Engineer: The target is a DUF1413 domain-containing protein from Lactococcus lactis.

Target sequence: MAKIINITFTDLQYEELAERAGSSTIQEYLINKEFPEEHYSKILNKILSEVEKVDVNSSFTLKNILKEDWEKIPTGLRMSLGKNFYKRVQNGEIYNVSFKEKDVNNTTWYQKVKE

Starting minibinder: DEIEENEKKLKEYIEDSLERAVKSQGDEDDIEGDLKVIKVINELIEEVKRLVKEGKISNKFASKSIDDLEMDRAVFKFNVRQLEEKEKEEENQ

Folding the sequences together gives this model.
């Protein structure tokens, strides 16, 4: 069951945290910083959920299925997610998804396929 | 200006350094490879701290960069722990 607390920031604290958080909320940013392993798992689950929505014969990248959320992810996490997802695809753990190609920018493309 | 340019260059340097470290592992994770990535992350954190102390980047940029690098490090450390745990379980069976 979720718990809620109230946190009061000074104006200076708020402005600094808002700047660090960028497009994320301050709450989102603080939680993700304190629980990065959970954050990583939630992103991976989000990827899997969005992949289910991709139309058969359509192609996708991790960047384009995560849209604006992609830019919120630290560089090392993005690279780790890429390797994890690639490994799962090659091991057959992601149904109806196959490796398609790496493009000229070294971006990995996947394709949604029939059963 | 000069601080903004330094921040842009540092961001690119961090991204390039992490990319090279992760790519050196190839497609597979191993304990030694992940530890090398963690070492690169630690070195990058120290570089950010030095640059902000020298006044070459802003405190806000440094804090954000260190926060991101610490999150990266936590994920790679977690993966190392998982790999070590599986090796010990296999040896004890």
């Amino acid at each position: 069951m979720a718990k809620i607390i109230n946190i009061t920031f000074t104006d200076l604290q708020y402005e600094e945290l808002a700047e660090r958080a960028g497009s994320s909320t301050i709450q989102e940013y603080l939680i993700n910083k304190e629980f990065p392993e959970e954050h990583y798992s939630k992103i991976l689950n989000k990827i899997l959920s969005e992949v289910e929505k991709v139309d058969v014969n359509s192609s996708f990248t991790l960047k384009n299925i995560l849209k604006e959320d992609w830019e919120k992810i630290p560089t090392g996490l993005r690279m780790s997610l890429g390797k994890n997802f690639y490994k799962r695809v090659q091991n057959g753990e992601i149904y109806n998804v196959s490796f398609k190609e790496k493009d000229v920018n070294n971006t990995t493309w996947y394709q949604k396929v029939k059963e | 200006d000069e601080i903004e340019e330094n921040e842009k260059k540092l961001k690119e340097y961090i991204e390039d350094s992490l990319e090279r470290a992760v790519k050196s592992q190839g497609d597979e994770d191993d304990i030694e490879g992940d530890l090398k990535v963690i070492k690169v992350i630690n070195e990058l954190i120290e570089e950010v701290k030095r640059l902000v102390k020298e006044g070459k980047i802003s405190n806000k940029f440094a804090s954000k960069s260190i926060d991101d690098l610490e999150m990266d490090r936590a994920v790679f450390k977690f993966n190392v722990r998982q790999l070590e745990e599986k090796e010990k379980e296999e040896e004890n069976q």

Analyst: All structures and binding changes here are computed predictions, not laboratory measurements.

Engineer: Does Phe76→Trp in the binder reduce its affinity for the target?

Analyst: No, predicted affinity increases. On helix 3, phenylalanine only rests against target Gly76. Tryptophan hydrogen-bonds to that glycine's backbone and reaches target Met79 and Ser80, so its larger ring and NH donor probably both help. Binder Asn79 also gains a hydrogen bond to Ser80. This design becomes the incumbent.

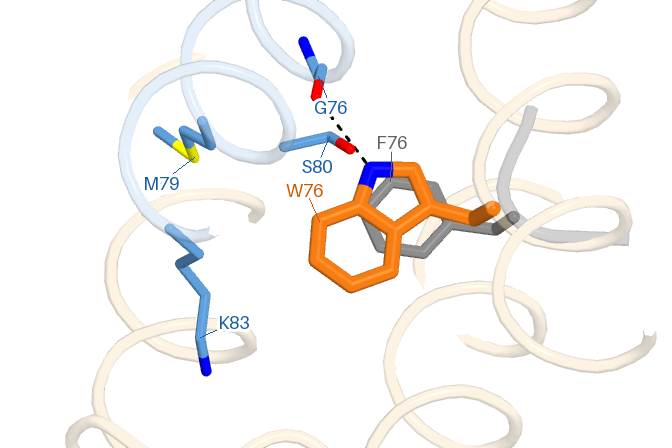
Phe76→Trp beside target Gly76, Met79 and Ser80, with the old side chain gray, the new one orange and target residues blue. These views use one predicted model apiece and draw its polar contacts as dashes; the discussion ignores those that don't recur across predictions.

Engineer: Does Asp72→Ile leave binding intact?

Analyst: No, it severely impairs predicted binding and is dropped. The helix 3 aspartate hydrogen-bonds to the backbone of target Gly76 and Leu77. Isoleucine touches both residues but cannot make those bonds, which likely leaves backbone groups covered without a partner.

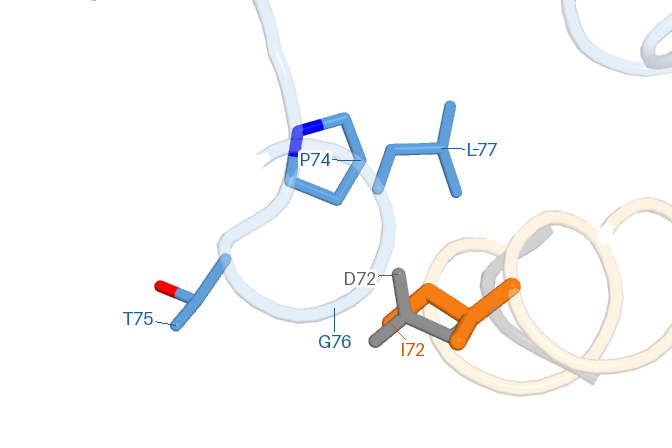
Asp72→Ile beside target Pro74, Thr75, Gly76 and Leu77.

Engineer: How does Lys60→Arg change binding?

Analyst: It leaves modelled binding about as is. Lysine, on helix 3, forms a salt bridge with target Glu19. Arginine keeps it, adds one to target Glu15 and touches target Glu16, yet the extra pairing brings no evident benefit. The incumbent stays.

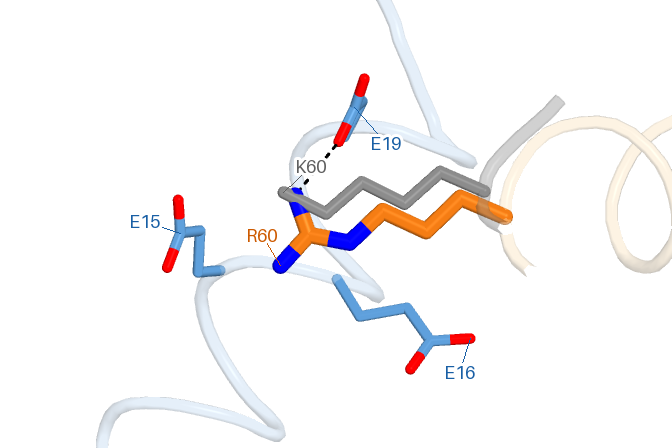
Lys60→Arg beside target Glu15, Glu16 and Glu19.

Engineer: Would Glu15→Asp/Glu19→Ile/Lys60→Val in the binder disrupt binding?

Analyst: No, the set enhances predicted binding. On helix 1, Glu15 only grazes target Thr75 and Met79, whereas the shorter aspartate hydrogen-bonds to Thr75. Ile19 keeps the contact with target Met79, offering methionine a nonpolar partner. Val60 trades the salt bridge for packing against target Glu16 and Glu19, and binder Asp29 gains a salt bridge to target Lys87. No single substitution can take the credit, and all three enter the incumbent.

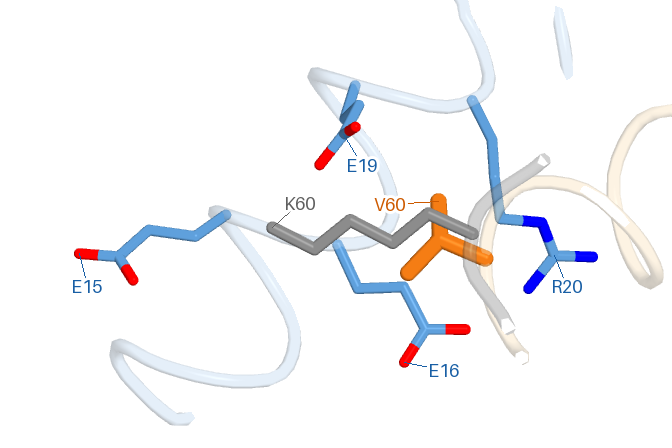
Lys60→Val beside target Glu15, Glu16, Glu19 and Arg20.

Engineer: Does Val22→Thr/Val75→Met/Asn79→Arg lower affinity?

Analyst: Yes, predicted affinity falls sharply, so the set is dropped. Thr22 keeps valine's helix 1 contacts with target Met79 and Lys83 but is more polar. On helix 3, Met75 extends beyond target Tyr40 and Leu77 to Pro36 and Glu37, while binder Met71 loses target Asn32 and Pro36. Arg79 gives up the hydrogen bond to target Ser80 and brings positive charge near Lys83. Any of these could contribute.

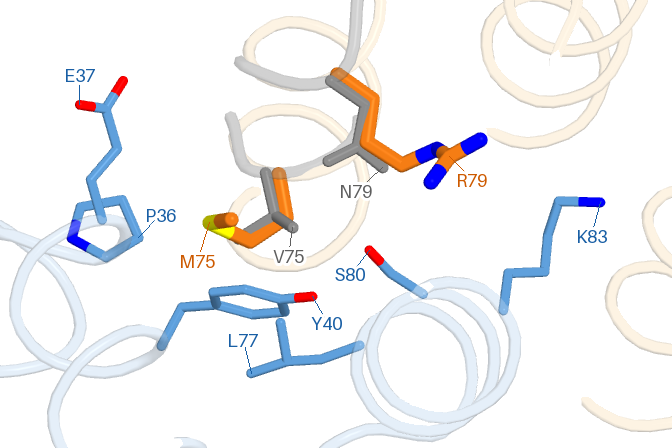
Val75→Met/Asn79→Arg beside target Pro36, Glu37, Tyr40, Leu77, Ser80 and Lys83.

Engineer: Does Asn79→Arg alone preserve binding?

Analyst: Yes, predicted binding is essentially untouched. Here arginine keeps asparagine's hydrogen bond to target Ser80, though it still lies against Lys83. That like-charge approach alone therefore seems unable to explain the previous step. The incumbent keeps Asn79.

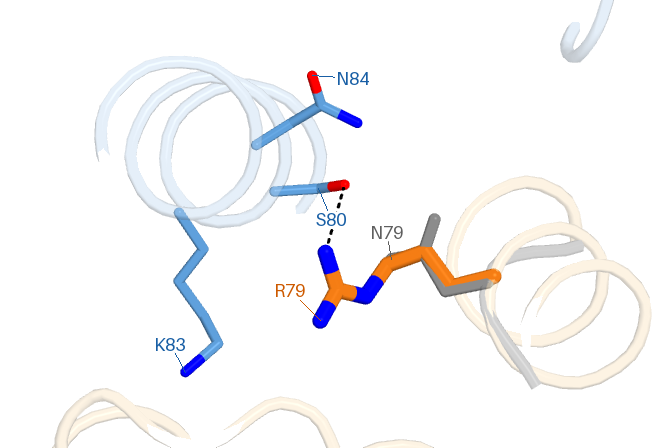
Asn79→Arg beside target Ser80, Lys83 and Asn84.

Engineer: What does Glu28→Gly do to binding?

Analyst: Computed binding stays about level. This loop residue hydrogen-bonds to target Lys83 through its backbone, which glycine also does, so the side chain appears dispensable. The incumbent is unchanged.

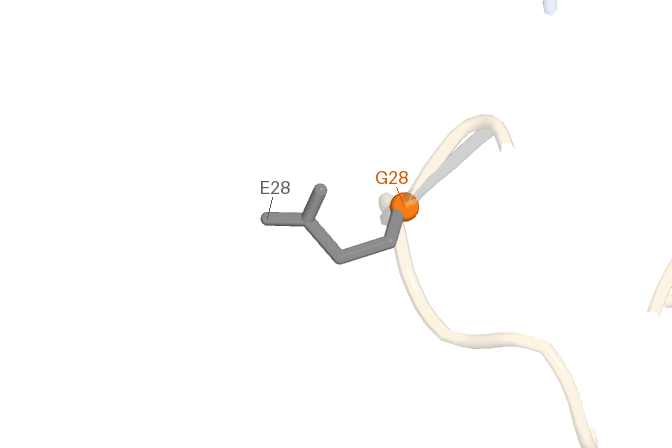
Glu28→Gly, with no target residue close enough to be drawn.

Engineer: Would Ser63→Asn disturb binding?

Analyst: No, modelled binding looks undisturbed. Both residues lie against target Arg20 from helix 3, and asparagine adds a hydrogen bond to target Glu16. That bond may merely replace bonds to water. Ser63 stays.

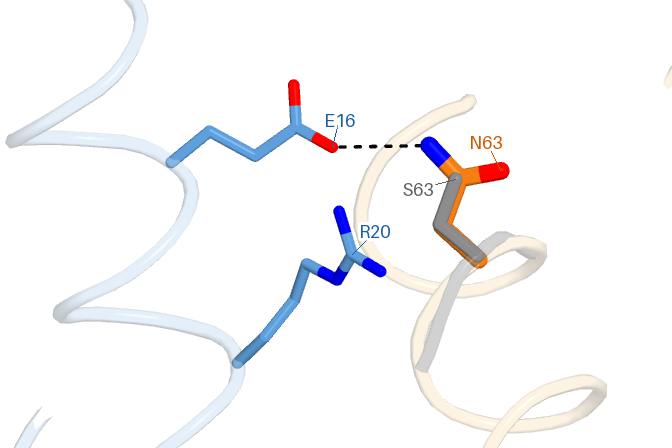
Ser63→Asn beside target Glu16 and Arg20.

Engineer: Does Val22→Trp/Met71→Leu/Val75→Met reduce affinity?

Analyst: Yes, predicted affinity drops steeply, and the binder shifts on the target. Trp22 retains target Lys83 but loses Met79. On helix 3, Leu71 keeps target Pro74 but exchanges Asn32, Lys33 and Pro36 for His39, Tyr40 and Leu77. Met75 stretches to target Ser80, Leu81 and Asn84, while binder Asp15 and Leu18 lose their hydrogen bond and packing, respectively, with target Thr75. Added bulk may unseat the helices. Like step 5, this set alters position 22 and includes Met75, but neither is isolated. It is dropped.

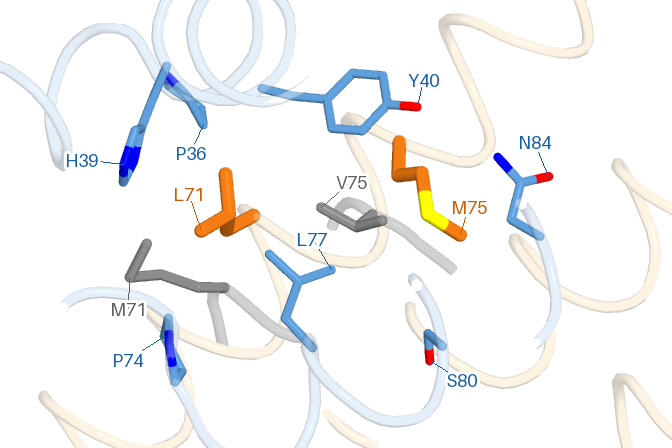
Met71→Leu/Val75→Met beside target Pro36, His39, Tyr40, Pro74, Leu77, Ser80 and Asn84.

Engineer: Does binding hold with Gln25→Ile/Met71→Lys/Trp76→Phe?

Analyst: No, predicted binding is impaired, and the incumbent stands. On helix 1, Ile25 only brushes target Lys83, where glutamine makes a hydrogen bond. Lys71 keeps much of methionine's packing and bonds to target His39, but puts a charge beside prolines and leucine. Phe76 gives up the bond to target Gly76 and the reach to Met79 and Ser80. Undoing step 1 plausibly accounts for some of the loss.

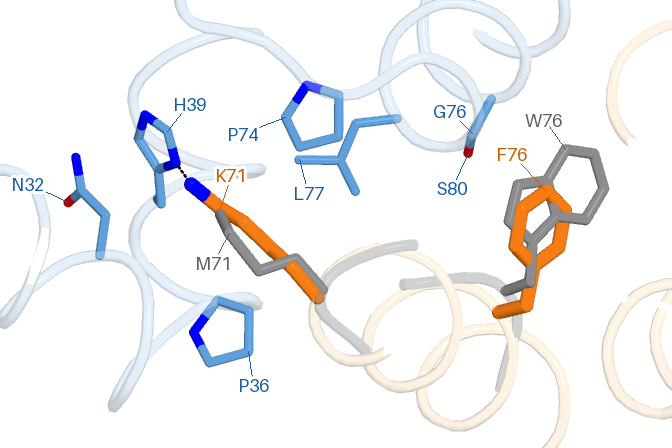
Met71→Lys/Trp76→Phe beside target Asn32, Pro36, His39, Pro74, Gly76, Leu77 and Ser80.

Engineer: Explain briefly how Trp76→Ser changes binding.

Analyst: It erodes predicted binding. Serine makes no lasting target contact, and binder Asn79 loses its bond to target Ser80, as it does with phenylalanine at 76. A small hydrogen-bond donor apparently cannot replace the ring that reaches target Gly76, Met79 and Ser80. Trp76 stays.

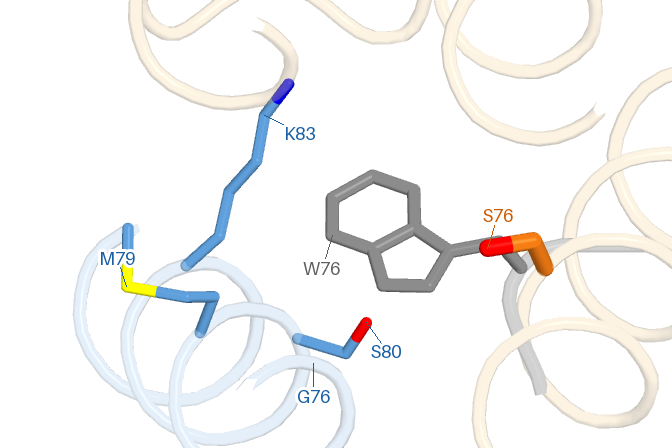
Trp76→Ser beside target Gly76, Met79, Ser80 and Lys83.

Engineer: Would Asp68→Ala disrupt binding?

Analyst: No, computed binding looks much the same. Alanine rests against target Pro74 from helix 3, as aspartate does, suggesting this contact needs no charge. The incumbent is retained.

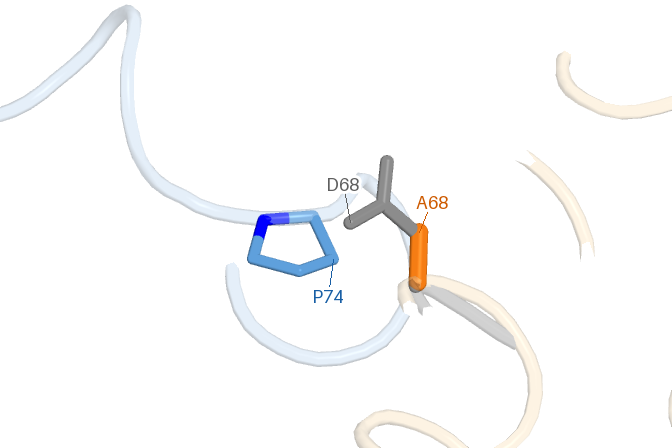
Asp68→Ala beside target Pro74.

Engineer: Does Leu18→Lys weaken affinity?

Analyst: Yes, predicted affinity decreases greatly. Leucine on helix 1 sits against target Thr75. Lysine touches target Met79 instead, and binder Asp15 also stops packing against Thr75. A flexible, charged side chain probably cannot supply the nonpolar support that seats this helix. Leu18 stays.

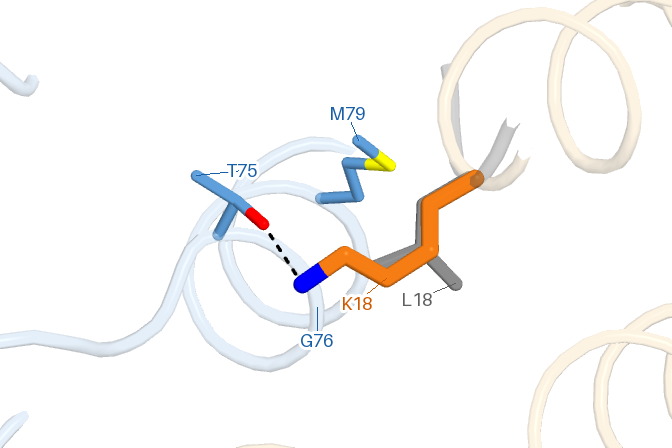
Leu18→Lys beside target Thr75, Gly76 and Met79.

Engineer: Does Val75→Ile leave binding intact?

Analyst: Yes, it is essentially unaffected in the prediction. Isoleucine keeps target Tyr40 and Leu77 and adds Pro36 and Glu37, while binder Met71 loses Pro36. Step 5 shows the same exchange, so it is unlikely to explain that loss by itself. A slightly larger branched residue seems to fit, but the incumbent keeps valine.

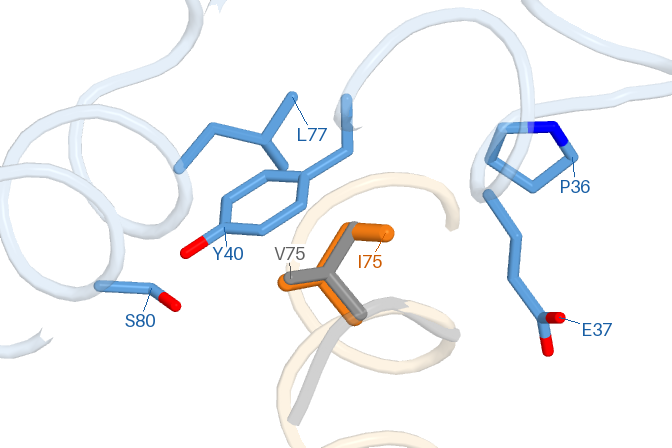
Val75→Ile beside target Pro36, Glu37, Tyr40 and Leu77.

Engineer: How does Lys23→Ser affect binding?

Analyst: It leaves predicted binding about where it is. The helix 1 lysine only skims target Asn106, and serine has no stable contact, so there seems little to lose. Lys23 remains.

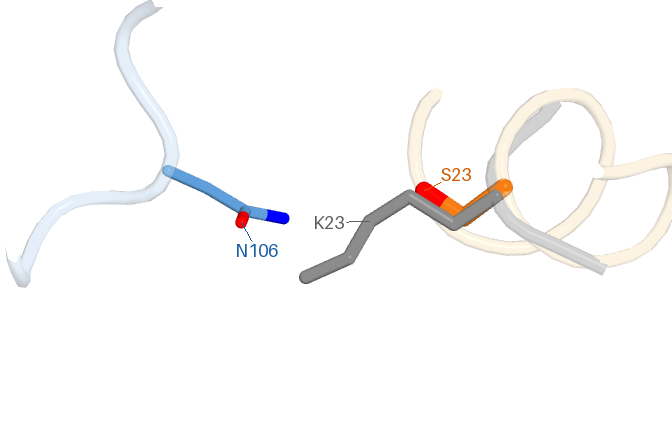
Lys23→Ser beside target Asn106.

Engineer: Would Asp68→Ser disrupt binding?

Analyst: No, modelled binding looks steady. Serine maintains the contact with target Pro74, as aspartate and alanine do, so this position appears tolerant of small side chains. The incumbent stays.

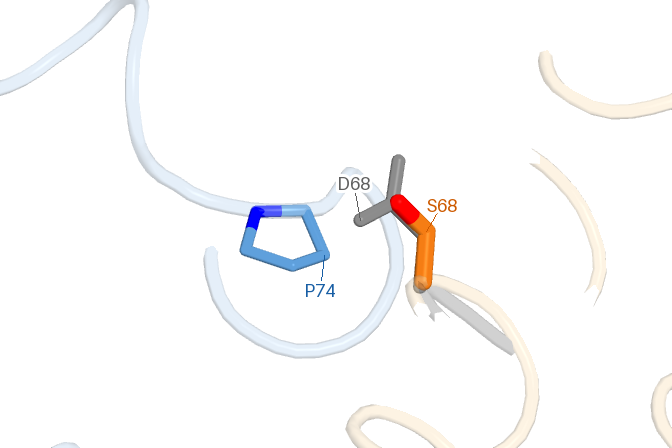
Asp68→Ser beside target Pro74.

Engineer: Which design is best overall?

Analyst: The incumbent from step 4, carrying Glu15→Asp/Glu19→Ile/Lys60→Val/Phe76→Trp. It is predicted to bind better than the start, with a confidently modelled interface.

Final sequence: DEIEENEKKLKEYIDDSLIRAVKSQGDEDDIEGDLKVIKVINELIEEVKRLVKEGKISNVFASKSIDDLEMDRAVWKFNVRQLEEKEKEEENQ

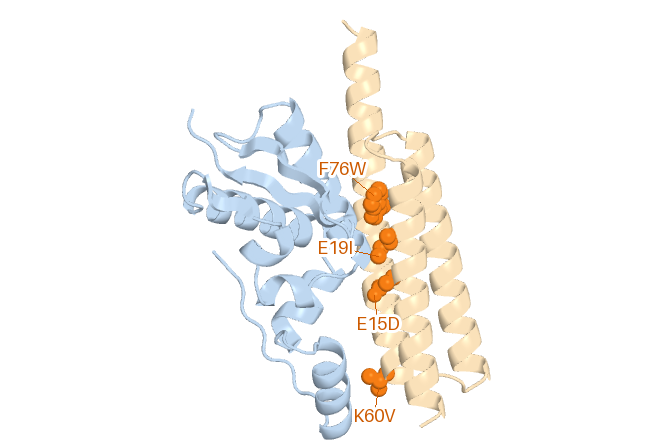
The whole final complex, with the target pale blue, the binder pale orange and side chains that differ from the start as orange spheres.

Engineer: What does this target want from a binder?

Analyst: The predictions most clearly favor a close fit to the target stretch from Thr75 to Ser80. That means a hydrogen-bond acceptor like binder Asp72 for the backbone of target Gly76 and Leu77, a large ring with a donor like binder Trp76, and a nonpolar residue like binder Leu18 against target Thr75. Binder Asp15, Ile19 and Val60 are favored as a group.

Around that core, the best model places nonpolar binder Val22 against target Met79, Met71 among target Asn32, Lys33, Pro36 and Pro74, and Val75 against target Tyr40 and Leu77, where isoleucine also serves. Binder Asp29, Asp67 and Arg81 pair with target Lys87, Arg20 and Glu37, respectively, though none is varied here. Binder positions 23, 28, 63, 68 and 79 tolerate the substitutions tried singly, and extra polar contacts from Arg60 or Asn63 bring no predicted gain.

The predictions argue against a nonpolar replacement for binder Asp72, a lysine at 18 or a smaller residue at 76, and they counsel caution when changing 22, 71 or 75 in combination.